# Side-chain replacements in a minibinder against a (p)ppGpp synthetase/hydrolase

The site posed a problem of mixed chemistry: aromatic and aliphatic side chains lay among aspartates and glutamates, so a binder had to cover nonpolar surface while accommodating nearby negative charge. The target was the bifunctional (p)ppGpp synthetase/guanosine-3',5'-bis(diphosphate) 3'-pyrophosphohydrolase of Malaciobacter pacificus, possibly a single domain of it. All structures and binding outcomes here were computed predictions, not measurements.

Target sequence: MMFSQDNYLKVINYISKVYSDDIESFKHSISVSTEVLYTCIECKLDSDKTNFLITLSCLIDVFSKSNLVYDDIFNDFGFEIAEALESLSLNKMLKNKNQLQENINQILTLDYEIQMIKLADQIIKIENNNTTLKESKFILSCLKNSNLYLSQRLEKKIENLL

Starting binder: MKLIFVVFLLVRSGGSLYIKLYELYDDGRLYIYIFKRPEGSRRWRRVYRNVRRVRNPERIREGLEEFMRRRSLRVIRRR

Here is the predicted structure of the unmutated complex.
Amino acid sequence: MMFSQDNYLKVINYISKVYSDDIESFKHSISVSTEVLYTCIECKLDSDKTNFLITLSCLIDVFSKSNLVYDDIFNDFGFEIAEALESLSLNKMLKNKNQLQENINQILTLDYEIQMIKLADQIIKIENNNTTLKESKFILSCLKNSNLYLSQRLEKKIENLL
Amino acid sequence: MKLIFVVFLLVRSGGSLYIKLYELYDDGRLYIYIFKRPEGSRRWRRVYRNVRRVRNPERIREGLEEFMRRRSLRVIRRR
């Protein structure tokens, strides 16, 4: 399938309704999808992969920042989006130091193109002061091989905080 | 409850091997496990366990079968 601007606008409309009372989550999702879109273009990914990754990146926080559950995403976007999103999402029932490591272990079972969305997410969190230097370094060290462009971009963001 | 479907993926990532195991039951419970074998090790360790409730197990089974078919020959390479 060719890259679809209409698909992107449809997903944006979807999350605008999901986050109707949460402008910050909406802005975060758009920002992450923008990083992912630019990366897909830079890396010359085919249209089907680009459409998949944009959709997935727009949905990055729906399990943590909304009442949507796995079945909702499965019904609306299909199994592959729902399964990838589940793996990218932190287990909201865990509030300990192992939470991030468990999330990384899930992410490492995904294709590189999906793993890099976590790098994009972390870059946006740094921009908005919504993360720590320690967390950013950890994510970079674990996922740096998923995408060279985003790894270098995250590394530079980390250096600017030192 | 009765186990109706089991599949697993074998994935290489960062020099380590991972097995992601799905066990689906007829009451809609889907158990997900990830086992990791670090580079140079012969031992598998469970590094993730979760259970998910799904409303339509047969649709999930179909999704898992298609997902596995598409991924059966995939290898994630590291440099």

The 79-residue binder met this largely helical site with four strands, a loop and a helix. Each mutant was made from the best design so far, called the parent, and compared with it.

## Y22I+I76P

Binder Tyr22, on strand 2, lay against target Glu83 and hydrogen-bonded to it, while Ile76 in the helix had no lasting target contact. In this mutant, predicted recognition of the target was far poorer than in the parent.

No reliable complex emerged, and the pair was dropped. Isoleucine could not supply the hydrogen bond and proline may have disturbed the helix, but the two effects could not be separated.

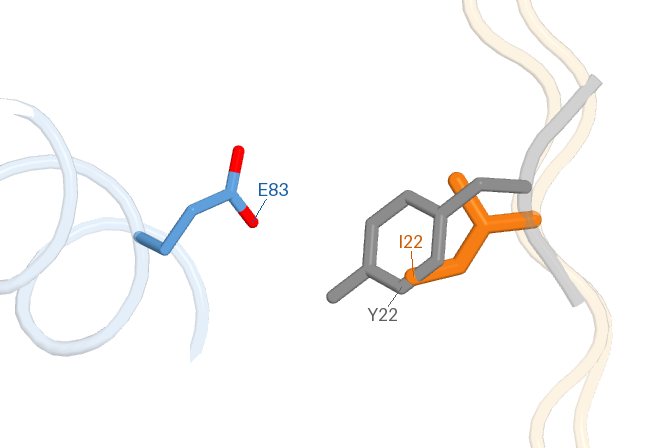
Y22I beside target Glu83, with the old side chain gray, the new one orange and target residues blue. In every panel, a dashed line is a polar contact in that particular model; a bond that most other predictions lack is treated as absent in the text.

## R59A+R78K

Arg59 in the binder's helix rested on target Phe74 and hydrogen-bonded to Asn75; Arg78, near the C-terminus, had no regular partner. Benchmarked against the parent, the mutant ranked about equally for predicted binding.

Ala59 still touched Phe74, suggesting that the bond to Asn75 was dispensable, and Lys78 stayed free. Neither replacement was kept.

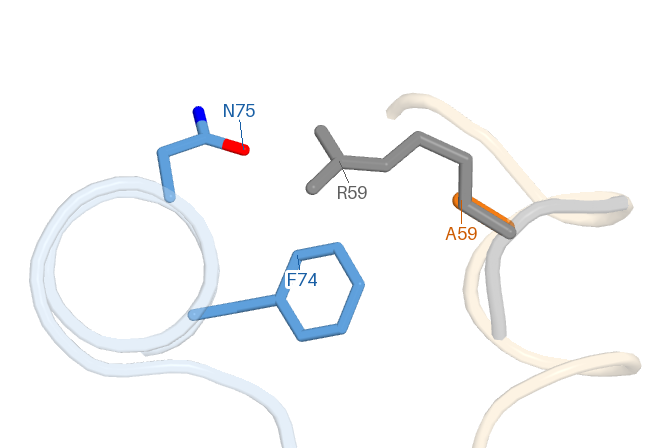
R59A with target Phe74 and Asn75.

## V11Y+R78W

Binder Val11, on strand 1, sat against target Thr109, whereas Arg78 lay outside the interface. Relative to the parent, the modelled affinity of this binder was sharply lowered.

The mutant could not be placed with confidence and was discarded. Tyrosine may have been too large for the space beside Thr109, although an effect of Trp78 could not be excluded.

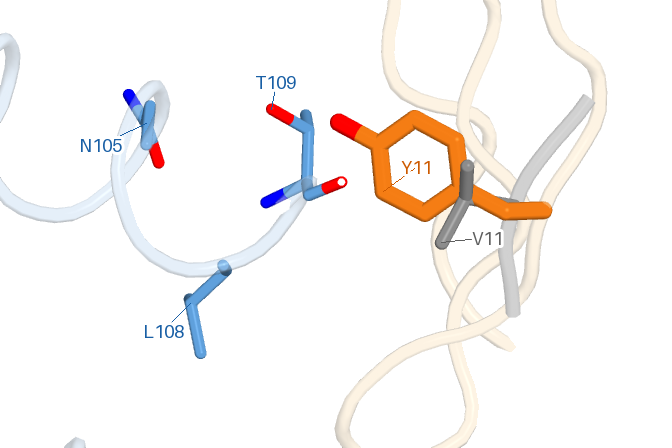
V11Y, overlaid on the parent's pose, with target Asn105, Leu108 and Thr109.

## I60Y

Ile60 in the binder's helix contacted target Phe74. With tyrosine there, predicted binding got better, and the mutant became the parent.

Tyr60 lay against target Tyr70, Phe79 and Glu83 and hydrogen-bonded to Glu83. A larger ring with a polar tip probably suited this border between aromatic and acidic surface. Elsewhere, binder Val47 and Asn50 gained hydrogen bonds to target Asn105 and Asn91, respectively, while binder Lys20 and Tyr22 lost their polar links to Glu83.

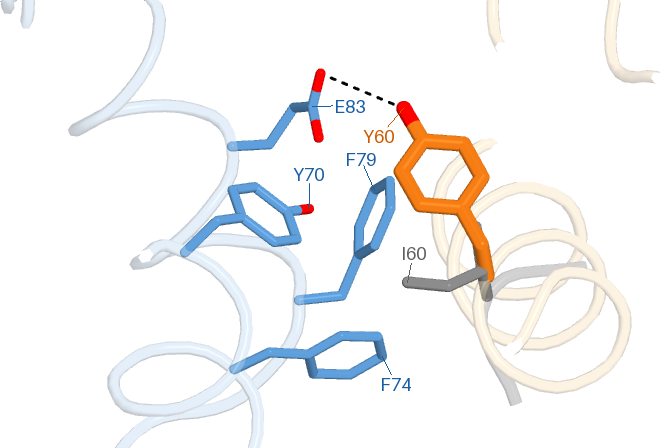
I60Y with target Tyr70, Phe74, Phe79 and Glu83.

## L64K

Binder Leu64, a helical turn further along, leaned on target Phe79. In the L64K mutant, computed recognition was far poorer than in the parent.

Lys64 left Phe79 for a salt bridge with target Glu83, which lost its bridge to binder Arg52 and its packing with Tyr60. The lysine apparently sacrificed nonpolar contact to compete for an acid that already had partners. Leucine was retained.

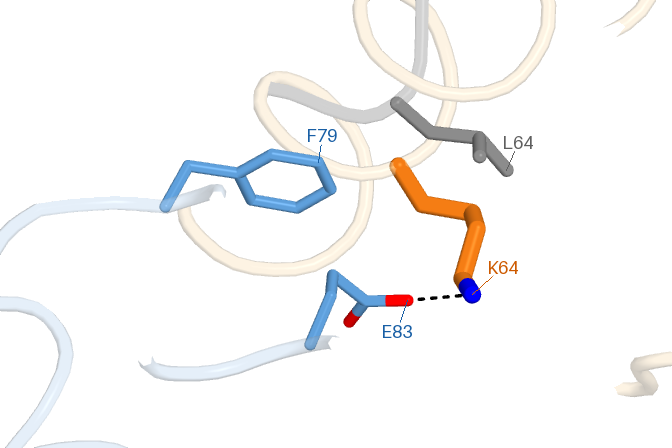
L64K with target Phe79 and Glu83.

## R52I+F67K+R71T

Binder Arg52, on strand 4, paired with target Glu83 and touched Glu86. In the helix, Phe67 covered target Phe79 and Glu80, and Arg71 bridged to Asp111. Against the parent, the mutant ranked lower for predicted binding and was set aside.

Ile52 contacted target Tyr70 and Glu86, Lys67 kept only Phe79, and Thr71 had no steady partner. Losing the salt bridges, the ring at 67 or both plausibly explained the decline.

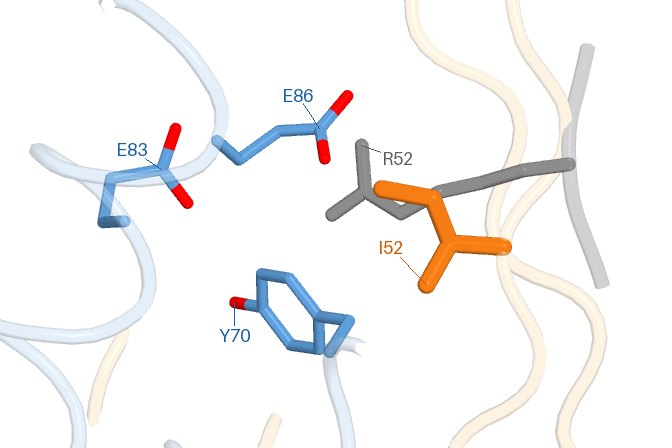
R52I with target Tyr70, Glu83 and Glu86.

## Y60K

Binder Tyr60 spanned target Tyr70, Phe79 and Glu83, with a hydrogen bond to the last. With lysine in its place, expected affinity fell far below the parent's.

No dependable pose was found, and tyrosine stayed. Since isoleucine and tyrosine had both supported a complex, the position probably needed nonpolar bulk that a flexible, charged chain supplied poorly.

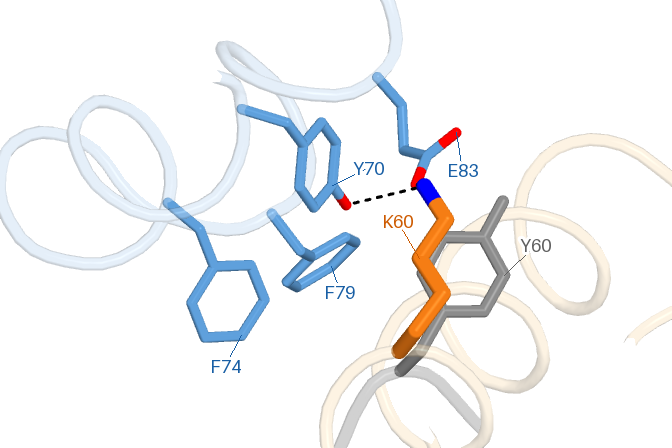
Y60K with target Tyr70, Phe74, Phe79 and Glu83.

## S13T+R59S

Binder Ser13, on strand 1, hydrogen-bonded to the backbone of target Leu108, and Arg59 still met target Phe74 and Asn75. When both were replaced, predicted binding stayed about where it was.

Thr13 preserved the hydrogen bond, Ser59 kept only Phe74, and binder Arg71 gained a salt bridge to target Glu80. The bond to Asn75 again seemed unnecessary. The parent was unchanged.

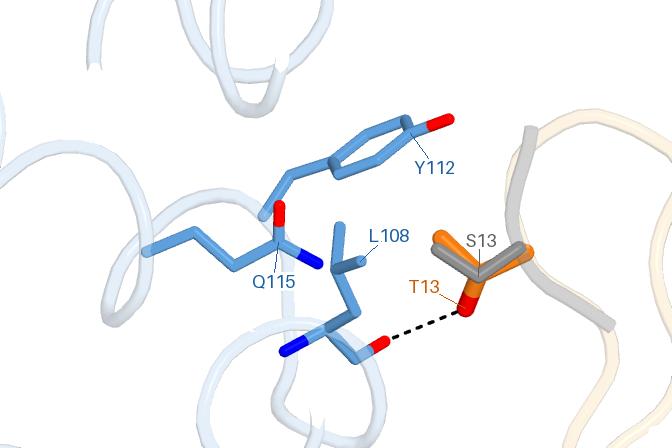
S13T with target Leu108, Tyr112 and Gln115.

## S13N+Y18F

Binder Ser13 bonded to the target backbone at Leu108, while Tyr18, on strand 2, touched target Thr109. In this mutant, modelled recognition improved over the parent, and both replacements were carried forward.

Asn13 kept the backbone bond, and Phe18 reached Leu108 as well as Thr109. A less polar ring may have fitted this patch better, though neither replacement was tested alone. The bridge from binder Arg71 to target Glu80 also appeared, but it had brought no evident gain in the previous mutant.

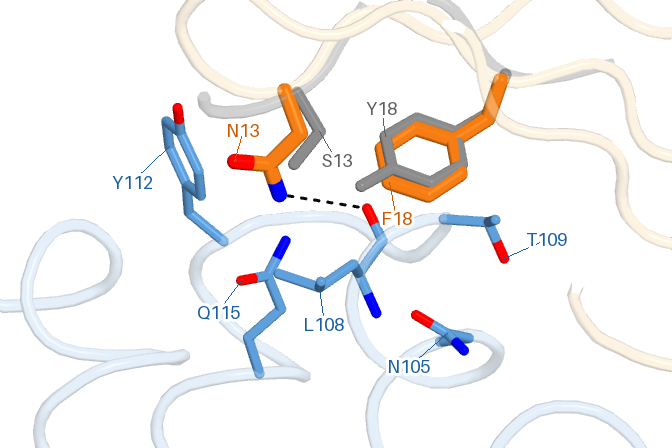
S13N+Y18F with target Asn105, Leu108, Thr109, Tyr112 and Gln115.

## Y48A+R49S+F67H

On binder strand 4, Tyr48 lay against target Glu102 and Gln106, hydrogen-bonding to the latter, and Arg49 had no stable contact. Phe67 covered target Phe79 and Glu80. Benchmarked against the parent, the mutant ranked higher for predicted binding and succeeded it.

Ala48 retained Glu102, and Ser49 only grazed the target. His67 kept the old ring's contacts and added a hydrogen bond to Glu80, while binder Asn50 engaged target Glu86. Histidine may have served both its aromatic and acidic neighbors, unlike the earlier lysine, but the gain could be assigned only to the three replacements together.

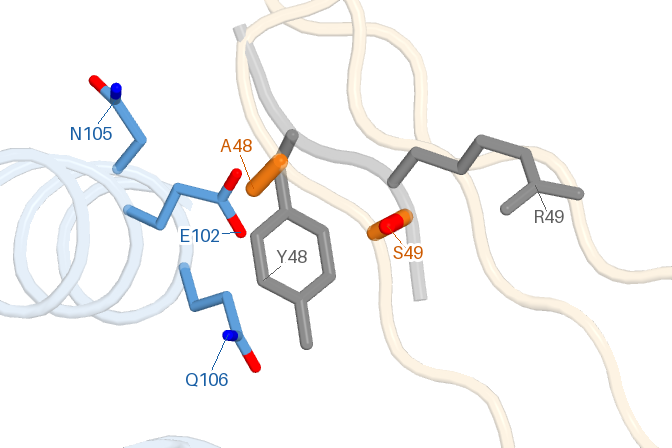
Y48A+R49S with target Glu102, Asn105 and Gln106.

## I34R

Binder Ile34, on strand 3, fitted against target Gln106 and Thr109. Relative to the parent, the mutant's computed affinity was lowered.

Arg34 kept those contacts and added hydrogen bonds to target Ser87 and Thr109, while binder Asn50 lost its packing against Glu86. Confining a long, charged side chain probably cost more than the new bonds returned. Isoleucine remained.

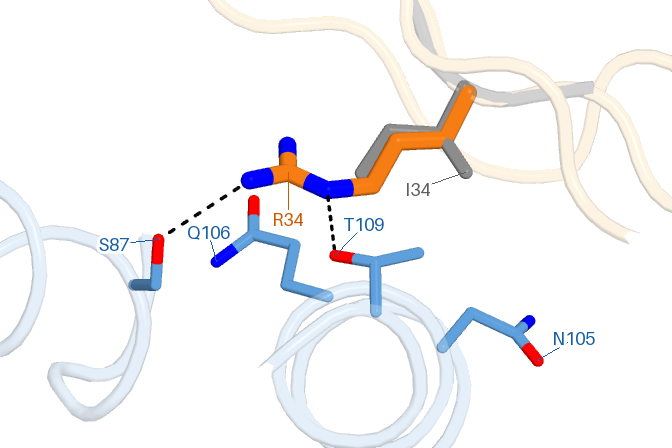
I34R with target Ser87, Asn105, Gln106 and Thr109.

## L30V+K36R

Also on binder strand 3, Leu30 made no persistent target contact, and Lys36 brushed target Asn105. With this pair replaced, predicted binding got better, giving a new parent.

Val30 and Arg36 were no more engaged than their predecessors, so direct contacts did not explain the gain. Elsewhere, binder Lys20 traded target Thr109 for polar links to Glu83 and Ser87, and Asn13 settled against Leu108. Binder Asn50 and Tyr60 lost their hydrogen bonds to Glu86 and Glu83, respectively, suggesting that the bond from Tyr60 was not essential.

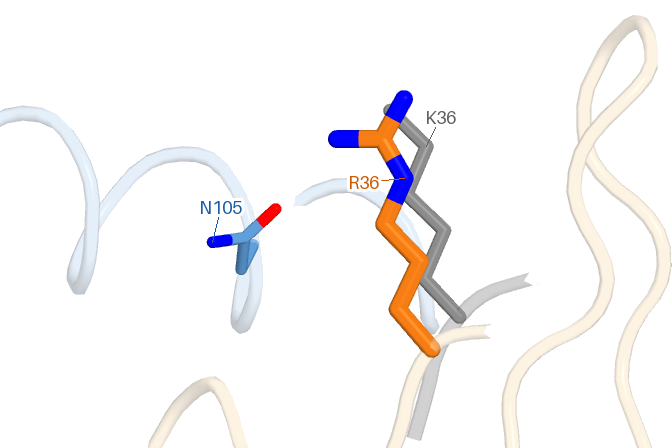
K36R with target Asn105.

## R52I+R53G

Binder Arg52 now bridged to target Glu83 and Glu86 and both touched and hydrogen-bonded to Tyr70; its neighbor Arg53 skimmed target Asp71. In this mutant, predicted recognition roughly equalled that of the parent, which was kept.

Ile52 retained only the packing against Tyr70, and Gly53 stayed marginal. A new bridge from binder Lys20 to target Glu86 may have compensated. The result hinted that the earlier decline involving R52I owed more to positions 67 or 71, although the parents differed.

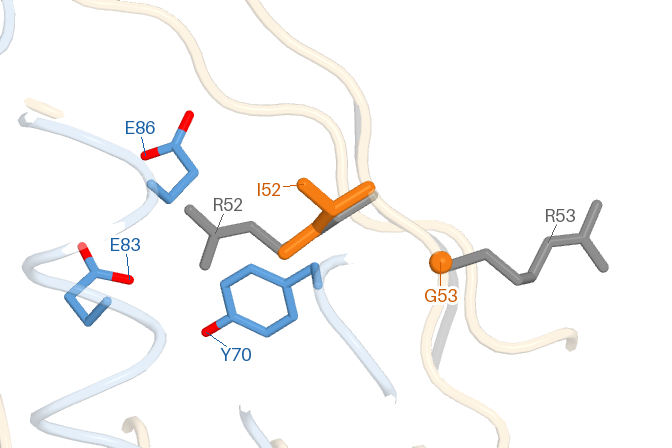
R52I+R53G with target Tyr70, Glu83 and Glu86.

## R55K+S72R

Arg55, in a binder loop, held target Asp71 through a backbone hydrogen bond, packing and a salt bridge; Ser72 in the helix was unengaged. Compared with the parent, the mutant ranked about equally for modelled binding and was not adopted.

Lys55 lost only the salt bridge, and Arg72 found no partner. The backbone bond and packing apparently sufficed.

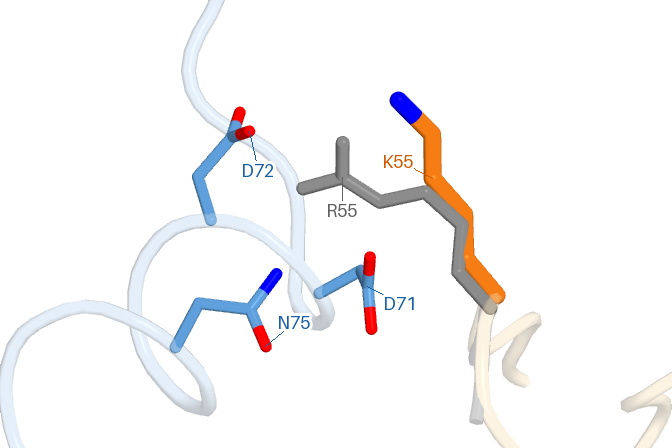
R55K with target Asp71, Asp72 and Asn75.

## R74K+R78Q

Neither Arg74 in the binder's helix nor Arg78 beyond it touched the target consistently. Relative to the parent, expected affinity was neither clearly raised nor lowered.

Lys74 reached target Asp111 and formed a salt bridge, while Gln78 stayed free. A peripheral ion pair probably added little where binder Arg71 already served that acid in the parent. The pair was not kept.

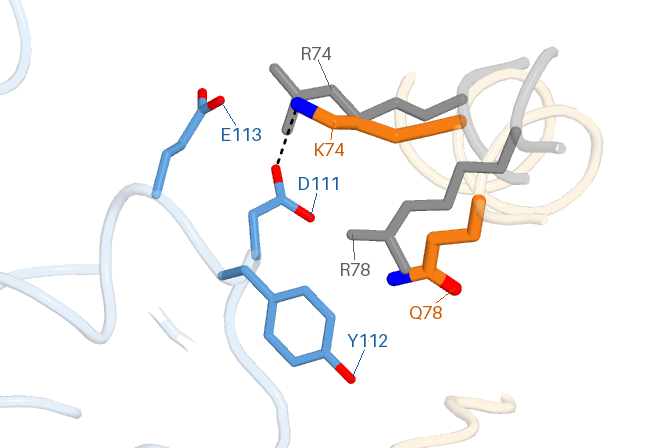
R74K+R78Q with target Asp111, Tyr112 and Glu113.

## The resulting design and the site's preferences

The best design combined S13N+Y18F+L30V+K36R+Y48A+R49S+I60Y+F67H. It was predicted to bind far better than the starting design, with a confidently modelled interface.

Final binder: MKLIFVVFLLVRNGGSLFIKLYELYDDGRVYIYIFRRPEGSRRWRRVASNVRRVRNPERYREGLEEHMRRRSLRVIRRR

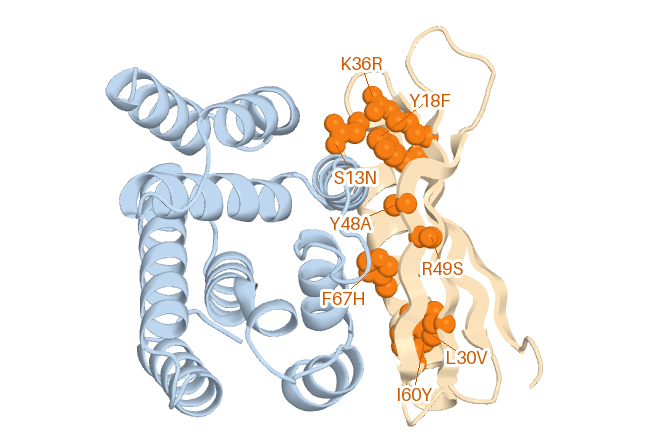
The final complex, with the target pale blue, the binder pale orange and side chains that differ from the start as orange spheres.

The predictions favored uncharged bulk over target Tyr70, Phe74 and Phe79: tyrosine at binder position 60, leucine at 64 and, less certainly, a ring such as histidine at 67. Around target Gln106, Leu108 and Thr109, they favored binder Ile34, with weaker evidence for Phe18, a compact Val11 and a hydrogen-bond donor at 13. Binder Lys20, Tyr22, Arg70 and Arg71 met the surrounding acids, though none was tested alone, while the arginines at 52, 55 and 59 appeared replaceable.

The predictions disfavored lysine at 60 or 64 and arginine at 34, even where new polar bonds formed, and gave reason for caution about proline in the helix. Despite the site's acidity, they favored keeping positive charge out of the positions that covered its nonpolar patches.